A methionine on a short helix lies where both chains of this antibody Fv meet its target, a DUF952 domain-containing protein from Deinococcus. Every structure and binding verdict in this ranked series of variants comes from computation, not experiment.

Target: MTHITTPAAWAAAQRAGVYSAPSMEMQGFIHLSAPAQVIGVANFLYAGQSGLLLLVIDPAKLRAELRWEEYEPGSPHFPHLYGPLNLDAVTEVLPFEAGADGRFELPARLRS

Starting design: VH: EVQLVQSGAEVKKPGASVKVSCKASGYNFTLKAMHWVRQAPGQGLEWIGGIDVTYGIPYYRRKFQGRVTMTADTSTSTVYMELSSLRSEDTAVYYCARRNLRTPPPKSALHYWGQGTLVTVSS VL: DVQVTQSPSSLSASVGDRVTITCRSSQSLYRGNVNITVSWYLHKPGKAPQLLIYDISSRASGVPDRFSGSGSGTDFTLTISSLQPEDFATYYCLQAWNQGSTFGQGTKVEIK

Computed backbone of the complex, before any changes:
């Protein structure tokens, strides 16, 4: 599992002892992505942005409920975390940068 | 019957800071989160960010990152938004807003709004 | 960030007219990272915004039956079946997404 975030949000999570996102307040869950999904999300939401972080998450260590859901009938399923992300489920924190063309690629560590 | 009461209008010079308060009250009130929205003259509504008081986690629209600070004082049921390095384009009415906690996400929306605080930045 | 576009930006109408306002997000392929639950607000100068519609089609308490919401995918609609004098205002949609919320640019409804 993966999650795109910022250094500021990650620093706030480390101070609080848990990670959350605005979607928890408005939608009731945190958006996660499989490695195969995250680049599409990045190019849709974060095109041209720099200084991002990619959280690598072990789903077996998640304390909140993980659901794979359609957001409407017939849509792709995305992993939704119904509660805060416990920090011990985050196994790596990788720099996540767009290339010279402003498009993201999956970090080499996750391609294999 | 949640009520959100904001601090009064402010006049500031460019480069200064402003701190707007939003006091929440109501039957069985719980301060869990607060959002901030502004409207500049002739412009639409713009979401600035919010604070998740439960976890003490603020979140800001990237445009405001580095200039905005949101804090909460649970003992007074008050949320604060401070905007620094003010520019003339920061002249706006600033609103606090909150969802109805009886309506679970994703069926939530911003049900309760403060009366607004006019911040004027004049050179 | 999710981009949200309303149409039209303004319109002129008479009391009794049917008014339709649309709210479109930028791409449907990754809509699972936006709130499919759209909300609609009415705003008059000197007053706080007022929630009209939440969860795409649910009327907020005290909102008249002439207001209805619909939509799916990237396209959502607010309809006022018979415009009343108090309905001349600016209308906004709000869509939540994983790192925030985005208002449409607004639709000003003016008396003809």

That methionine is target Met26, and VH His35, VH Leu110 and VL Ala96 all rest against it. Antibody residues are marked VH or VL and numbered sequentially along each chain. Each mutant is built on and compared with the working design, the best so far.

Problem: VH Pro105 lies against target Gln27 and Gly28, while VL Ser28 and VL Val34 have no steady partner. What comes of editing VH Pro105 to Asn, VL Ser28 to Ile and VL Val34 to Gln?

Solution: Computed binding goes down, and the edits are dropped. The mutant cannot be placed reliably on the target. Losing proline may loosen CDR-H3, but any of the edits could be responsible.

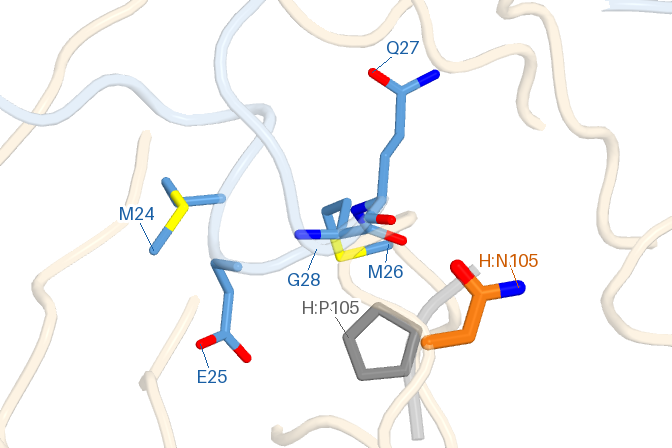
VH Pro105 (gray) to Asn (orange), overlaid on the earlier pose beside target Met24 through Gly28 (blue). The close-ups each come from a single predicted structure, whose polar contacts are dashed; the description keeps to bonds found in a majority of the models.

Problem: VH His35 touches target Met26. How does VH His35 to Asn fare?

Solution: It is predicted to be deleterious and is left behind. No dependable pose emerges, so it is only a guess that the smaller side chain leaves a gap.

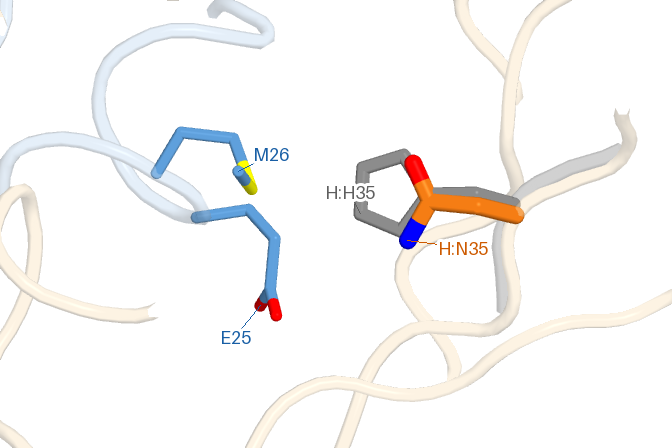
VH His35 to Asn, overlaid on the earlier pose near target Glu25 and Met26.

Problem: VH Tyr59 rests on target Pro22, and VH Pro106 on target Gln27. What about VH Tyr59 to Phe with VH Pro106 to Glu?

Solution: The pair is expected to hurt, so the working design stands. The binding geometry is uncertain, and the two effects cannot be separated.

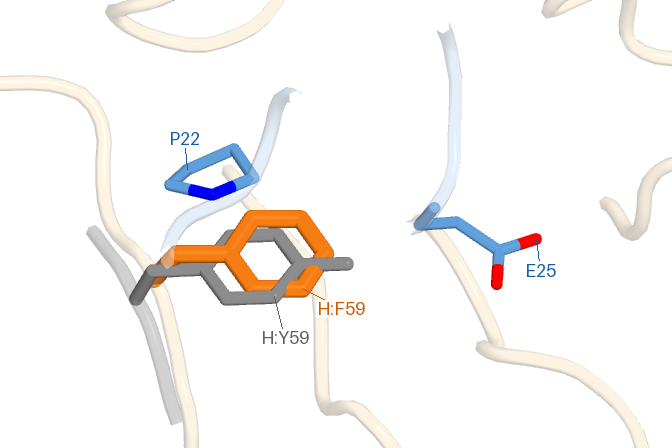
VH Tyr59 to Phe, overlaid on the earlier pose near target Pro22 and Glu25.

Problem: At the same contact with target Gln27, what does VH Pro106 to Phe do alone?

Solution: This mutant is predicted to bind more weakly, and proline stays. Its placement is again unclear. Proline restricts the backbone, which may hold CDR-H3 in a suitable shape.

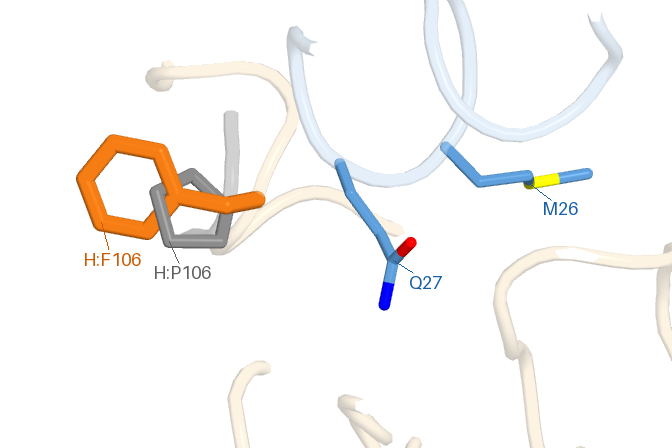
VH Pro106 to Phe, with target Met26 and Gln27.

Problem: VH Tyr55 meets target Val18 and Pro84, and VL Ala96 meets target Met26 and Gln27. What follows from VH Tyr55 to Trp plus VL Ala96 to Met?

Solution: The combination is predicted to be damaging and is set aside. Both side chains grow, so crowding is plausible, though there is no trustworthy pose to confirm it.

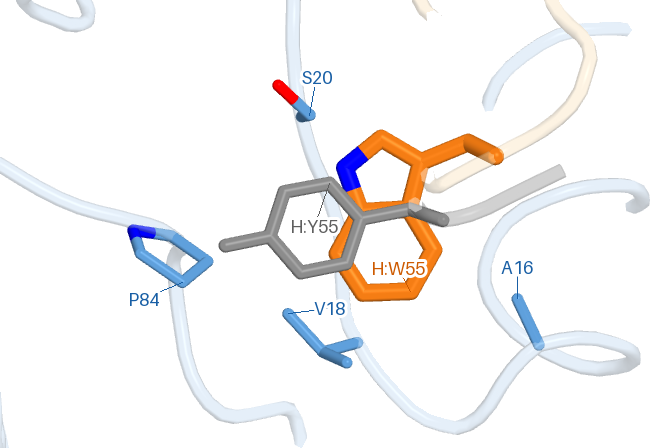
VH Tyr55 to Trp, with target Ala16, Val18, Ser20 and Pro84.

Problem: VL Gln27 grazes target Phe44, and VL Arg31 forms a salt bridge with target Glu72. How do VL Gln27 to Leu and VL Arg31 to Trp fare together?

Solution: Computed binding goes up, making this the working design. VL Trp31 lies against target Gly40, Val41 and Phe44, and VL Leu27 brushes target Leu45. Covering this hydrophobic helix may outweigh losing the salt bridge and the hydrogen bonds from VH Arg62 to target Gln49 and VL Gly73 to target Glu72.

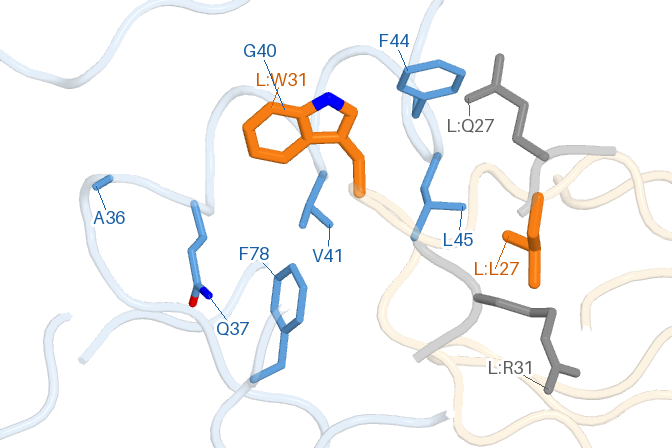
VL Arg31 to Trp and VL Gln27 to Leu near target Gly40, Val41, Phe44 and Leu45, with the old binder overlaid on the new pose.

Problem: VL Asn35 makes a backbone hydrogen bond to target Gln27 and leans on target Phe29. What does VL Asn35 to Arg do?

Solution: The mutant is predicted to bind far more tightly and becomes the working design. VL Arg35 only skims target Tyr71, while VL Val34 picks up target Phe29. The loop may settle differently, but these contacts do not explain so large a gain.

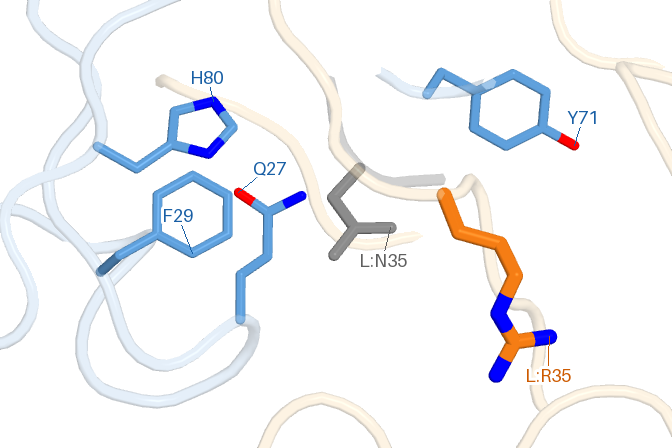
VL Asn35 to Arg, with target Gln27, Phe29, Tyr71 and His80.

Problem: VH Ser108 has no steady partner, VL Gly32 grazes target His31, and VL Asn33 lightly touches target His31, Tyr71 and His80. What happens with VH Ser108 to Phe, VL Gly32 to Phe and VL Asn33 to Asp?

Solution: The set is predicted to be beneficial, and all three edits join the working design. VH Phe108 covers target Glu25 and Met26, and VL Phe32 covers target Gly40, Val41 and Phe44. VL Asp33 hydrogen bonds to target His31 and His80 and touches target Phe78. Nearby, VL Val34 gains target Phe44 and Leu45, while VL Trp31 leaves target Gly40 and VH His35 leaves target Met26. Added aromatic packing and a carboxylate suited to histidines could both contribute.

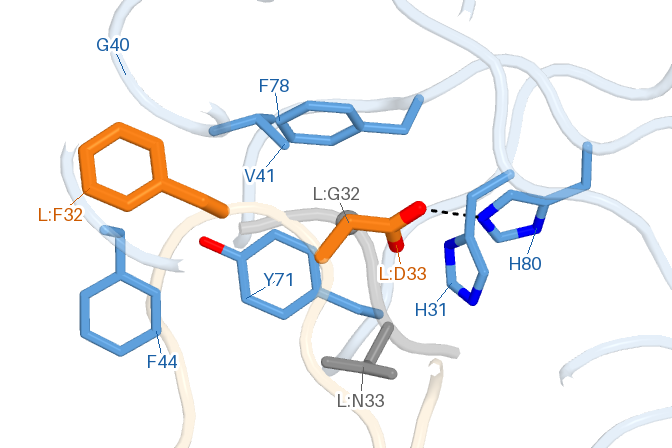
VL Asn33 to Asp and VL Gly32 to Phe, with target His31, Val41, Phe44 and His80.

Problem: VL Tyr30 now sits against target Glu72. What is the effect of VL Tyr30 to Phe?

Solution: The edit is predicted to be neutral and is not adopted. The ring still meets target Glu72 and also reaches target Tyr71, suggesting that the hydroxyl adds little.

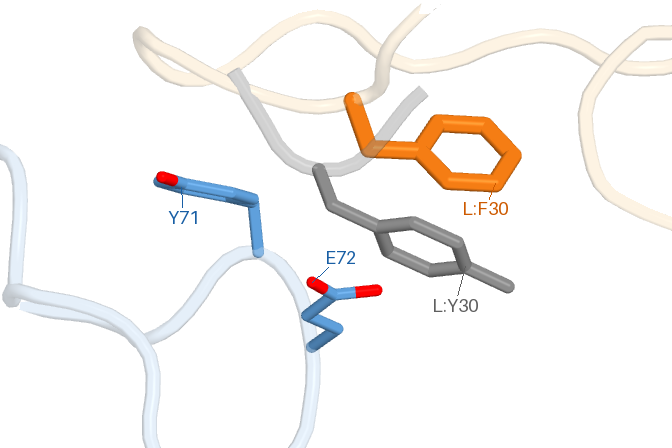
VL Tyr30 to Phe, with target Tyr71 and Glu72.

Problem: VL Arg35 now lies along target Gln27 and Tyr71, VL Ser101 brushes target Met26, and VL Tyr30 touches target Glu72. What if VL Tyr30 to Phe comes with VL Arg35 to Asn and VL Ser101 to Phe?

Solution: Computed binding goes down, and none is kept. VL Phe30 retains target Glu72, and VL Phe101 reaches target Met26, which VH Trp47 loses. VL Asn35 keeps the backbone hydrogen bond to target Gln27 but lacks arginine's packing. Given the earlier single edits, removing arginine is the likeliest cause.

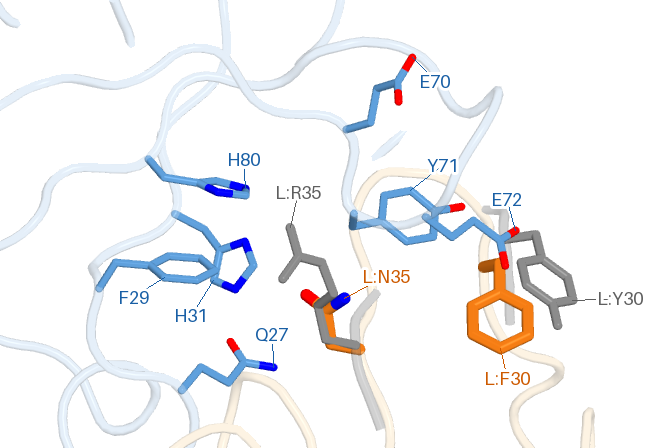
VL Arg35 to Asn and VL Tyr30 to Phe, with target Gln27, Tyr71 and Glu72.

Problem: VH Arg99 forms a salt bridge with target Glu25, and VH Phe108 covers target Glu25 and Met26. Where do VH Arg99 to Tyr and VH Phe108 to Leu lead?

Solution: This mutant is predicted to bind far more weakly and is discarded. VH Tyr99 scarcely reaches target Glu25, and VH Leu108 keeps only target Met26. The glutamate loses its positive partner and ends up near the negative VH Asp52, probably a costly arrangement, though neither edit is tested alone.

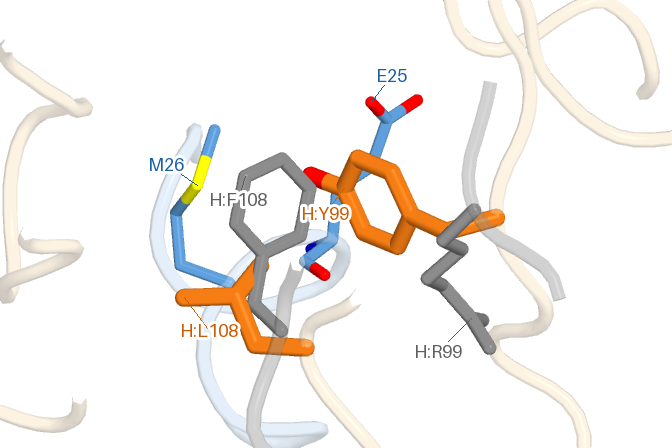
VH Phe108 to Leu and VH Arg99 to Tyr, with target Glu25 and Met26.

Problem: VH Tyr59 touches target Pro22 and Glu25, VL Trp31 now lacks a steady contact, and VL Asn98 hydrogen bonds to target Ser23, Gln27 and His31. What about VH Tyr59 to Phe, VL Trp31 to Leu and VL Asn98 to Arg?

Solution: They are predicted to be tolerated, with no clear gain, so the working design stays. VH Phe59 keeps the ring's contacts, and VL Leu31 grazes target Pro76 and Phe78. VL Arg98 loses the bond to target Gln27, keeps the others and reaches target Leu45. Preserving most interactions may explain the tie.

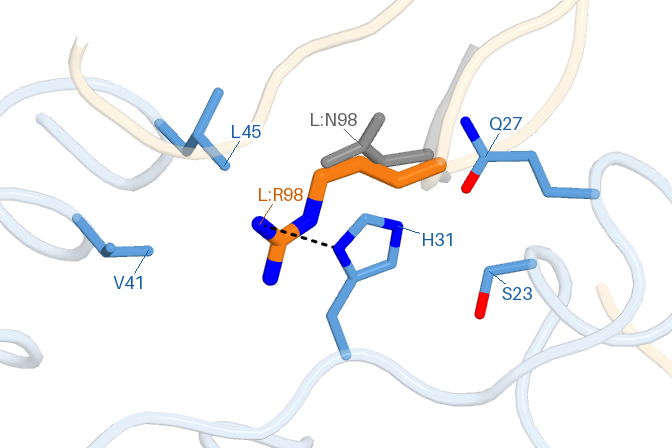
VL Asn98 to Arg, with target Ser23, Gln27, His31 and Leu45.

Problem: Beside the hydrogen-bonding VL Asn98, VL Trp97 lightly touches target Met26, Gln27 and Leu45. How do VL Trp97 to Thr and VL Asn98 to Asp fare?

Solution: Together they are expected to hurt, and both are dropped. VL Asp98 still touches target His31, but the position's hydrogen bonds vanish, and VL Thr97 no longer reaches target Leu45. The lost bonds may be responsible, or tryptophan may support the loop.

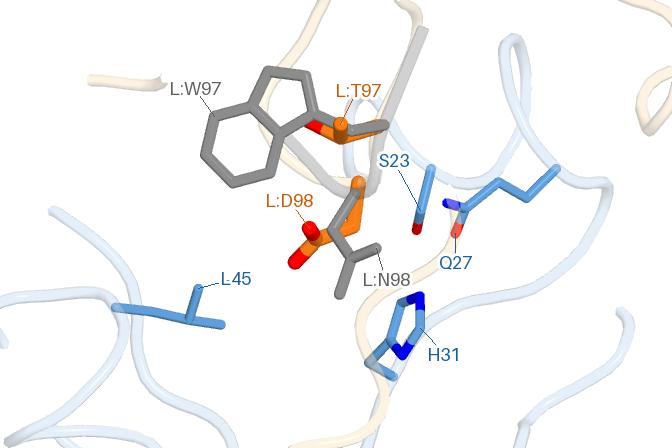
VL Asn98 to Asp and VL Trp97 to Thr, with target Ser23, Gln27, His31 and Leu45.

Problem: VL Arg35 rests on target Gln27 and Tyr71, and VL Gln99 hydrogen bonds to target Tyr46. What results from VL Arg35 to Ile with VL Gln99 to Val?

Solution: The pair is predicted to be deleterious and is not kept. VL Ile35 retains the backbone bond to target Gln27 and contacts target His31 and Tyr71. VL Val99 only brushes target Pro22 and Tyr46. Short, branched hydrocarbons may lack the reach and polarity that suit these spots.

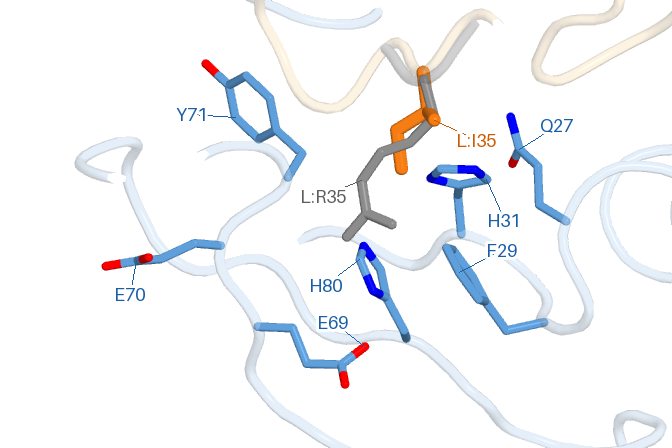
VL Arg35 to Ile, with target Gln27, His31 and Tyr71.

Problem: VH Tyr59 spans target Pro22 and Glu25. What does VH Tyr59 to Val do?

Solution: Computed binding goes down, so tyrosine stays. Valine reaches only target Pro22. Since phenylalanine keeps both contacts in the tolerated mutant, the ring probably matters more than the hydroxyl.

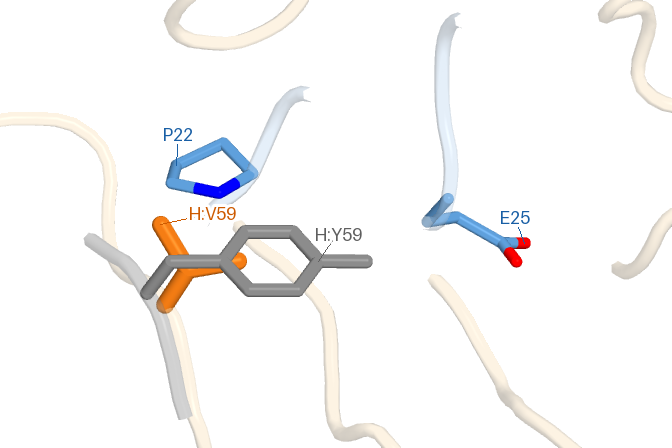
VH Tyr59 to Val, with target Pro22 and Glu25.

The best design overall is the eighth mutant, which has a confidently modelled interface and is predicted to bind far more tightly than the start. It carries VH Phe108 and VL Leu27, Trp31, Phe32, Asp33 and Arg35.

Final design: VH: EVQLVQSGAEVKKPGASVKVSCKASGYNFTLKAMHWVRQAPGQGLEWIGGIDVTYGIPYYRRKFQGRVTMTADTSTSTVYMELSSLRSEDTAVYYCARRNLRTPPPKFALHYWGQGTLVTVSS VL: DVQVTQSPSSLSASVGDRVTITCRSSLSLYWFDVRITVSWYLHKPGKAPQLLIYDISSRASGVPDRFSGSGSGTDFTLTISSLQPEDFATYYCLQAWNQGSTFGQGTKVEIK

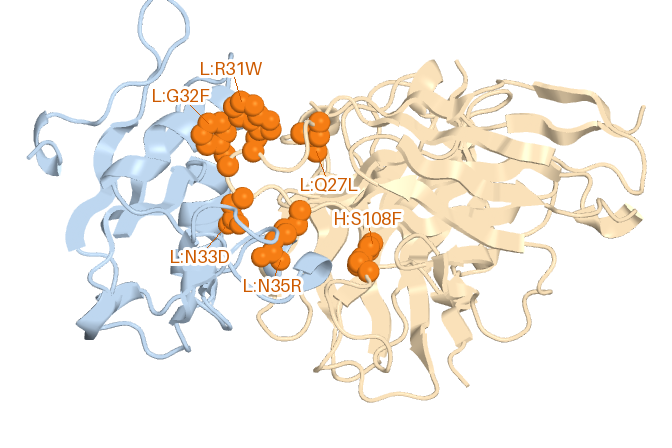
The final complex, with the target pale blue, the binder pale orange and side chains that differ from the start as orange spheres.

Around target Pro22, Glu25 and Met26, the predictions favor a positive charge at VH 99, histidine at VH 35 and aromatic rings at VH 59 and VH 108, with prolines at VH 105 and VH 106 beside target Gln27.

In the light chain, they most clearly favor arginine at VL 35. Evidence from combined edits also supports hydrophobic cover for the target's Gly40 to Leu45 helix, supplied by VL Phe32 and VL Val34. It likewise supports hydrogen bonding from VL Asp33, Asn98 and Gln99 to the target's His31, His80, Gln27 and Tyr46. VL 30 accepts either tyrosine or phenylalanine.

The predictions argue against leaving target Glu25 without a countercharge, replacing the CDR-H3 prolines, shrinking VH 35 or VH 59, and giving up the hydrogen bonds of CDR-L3.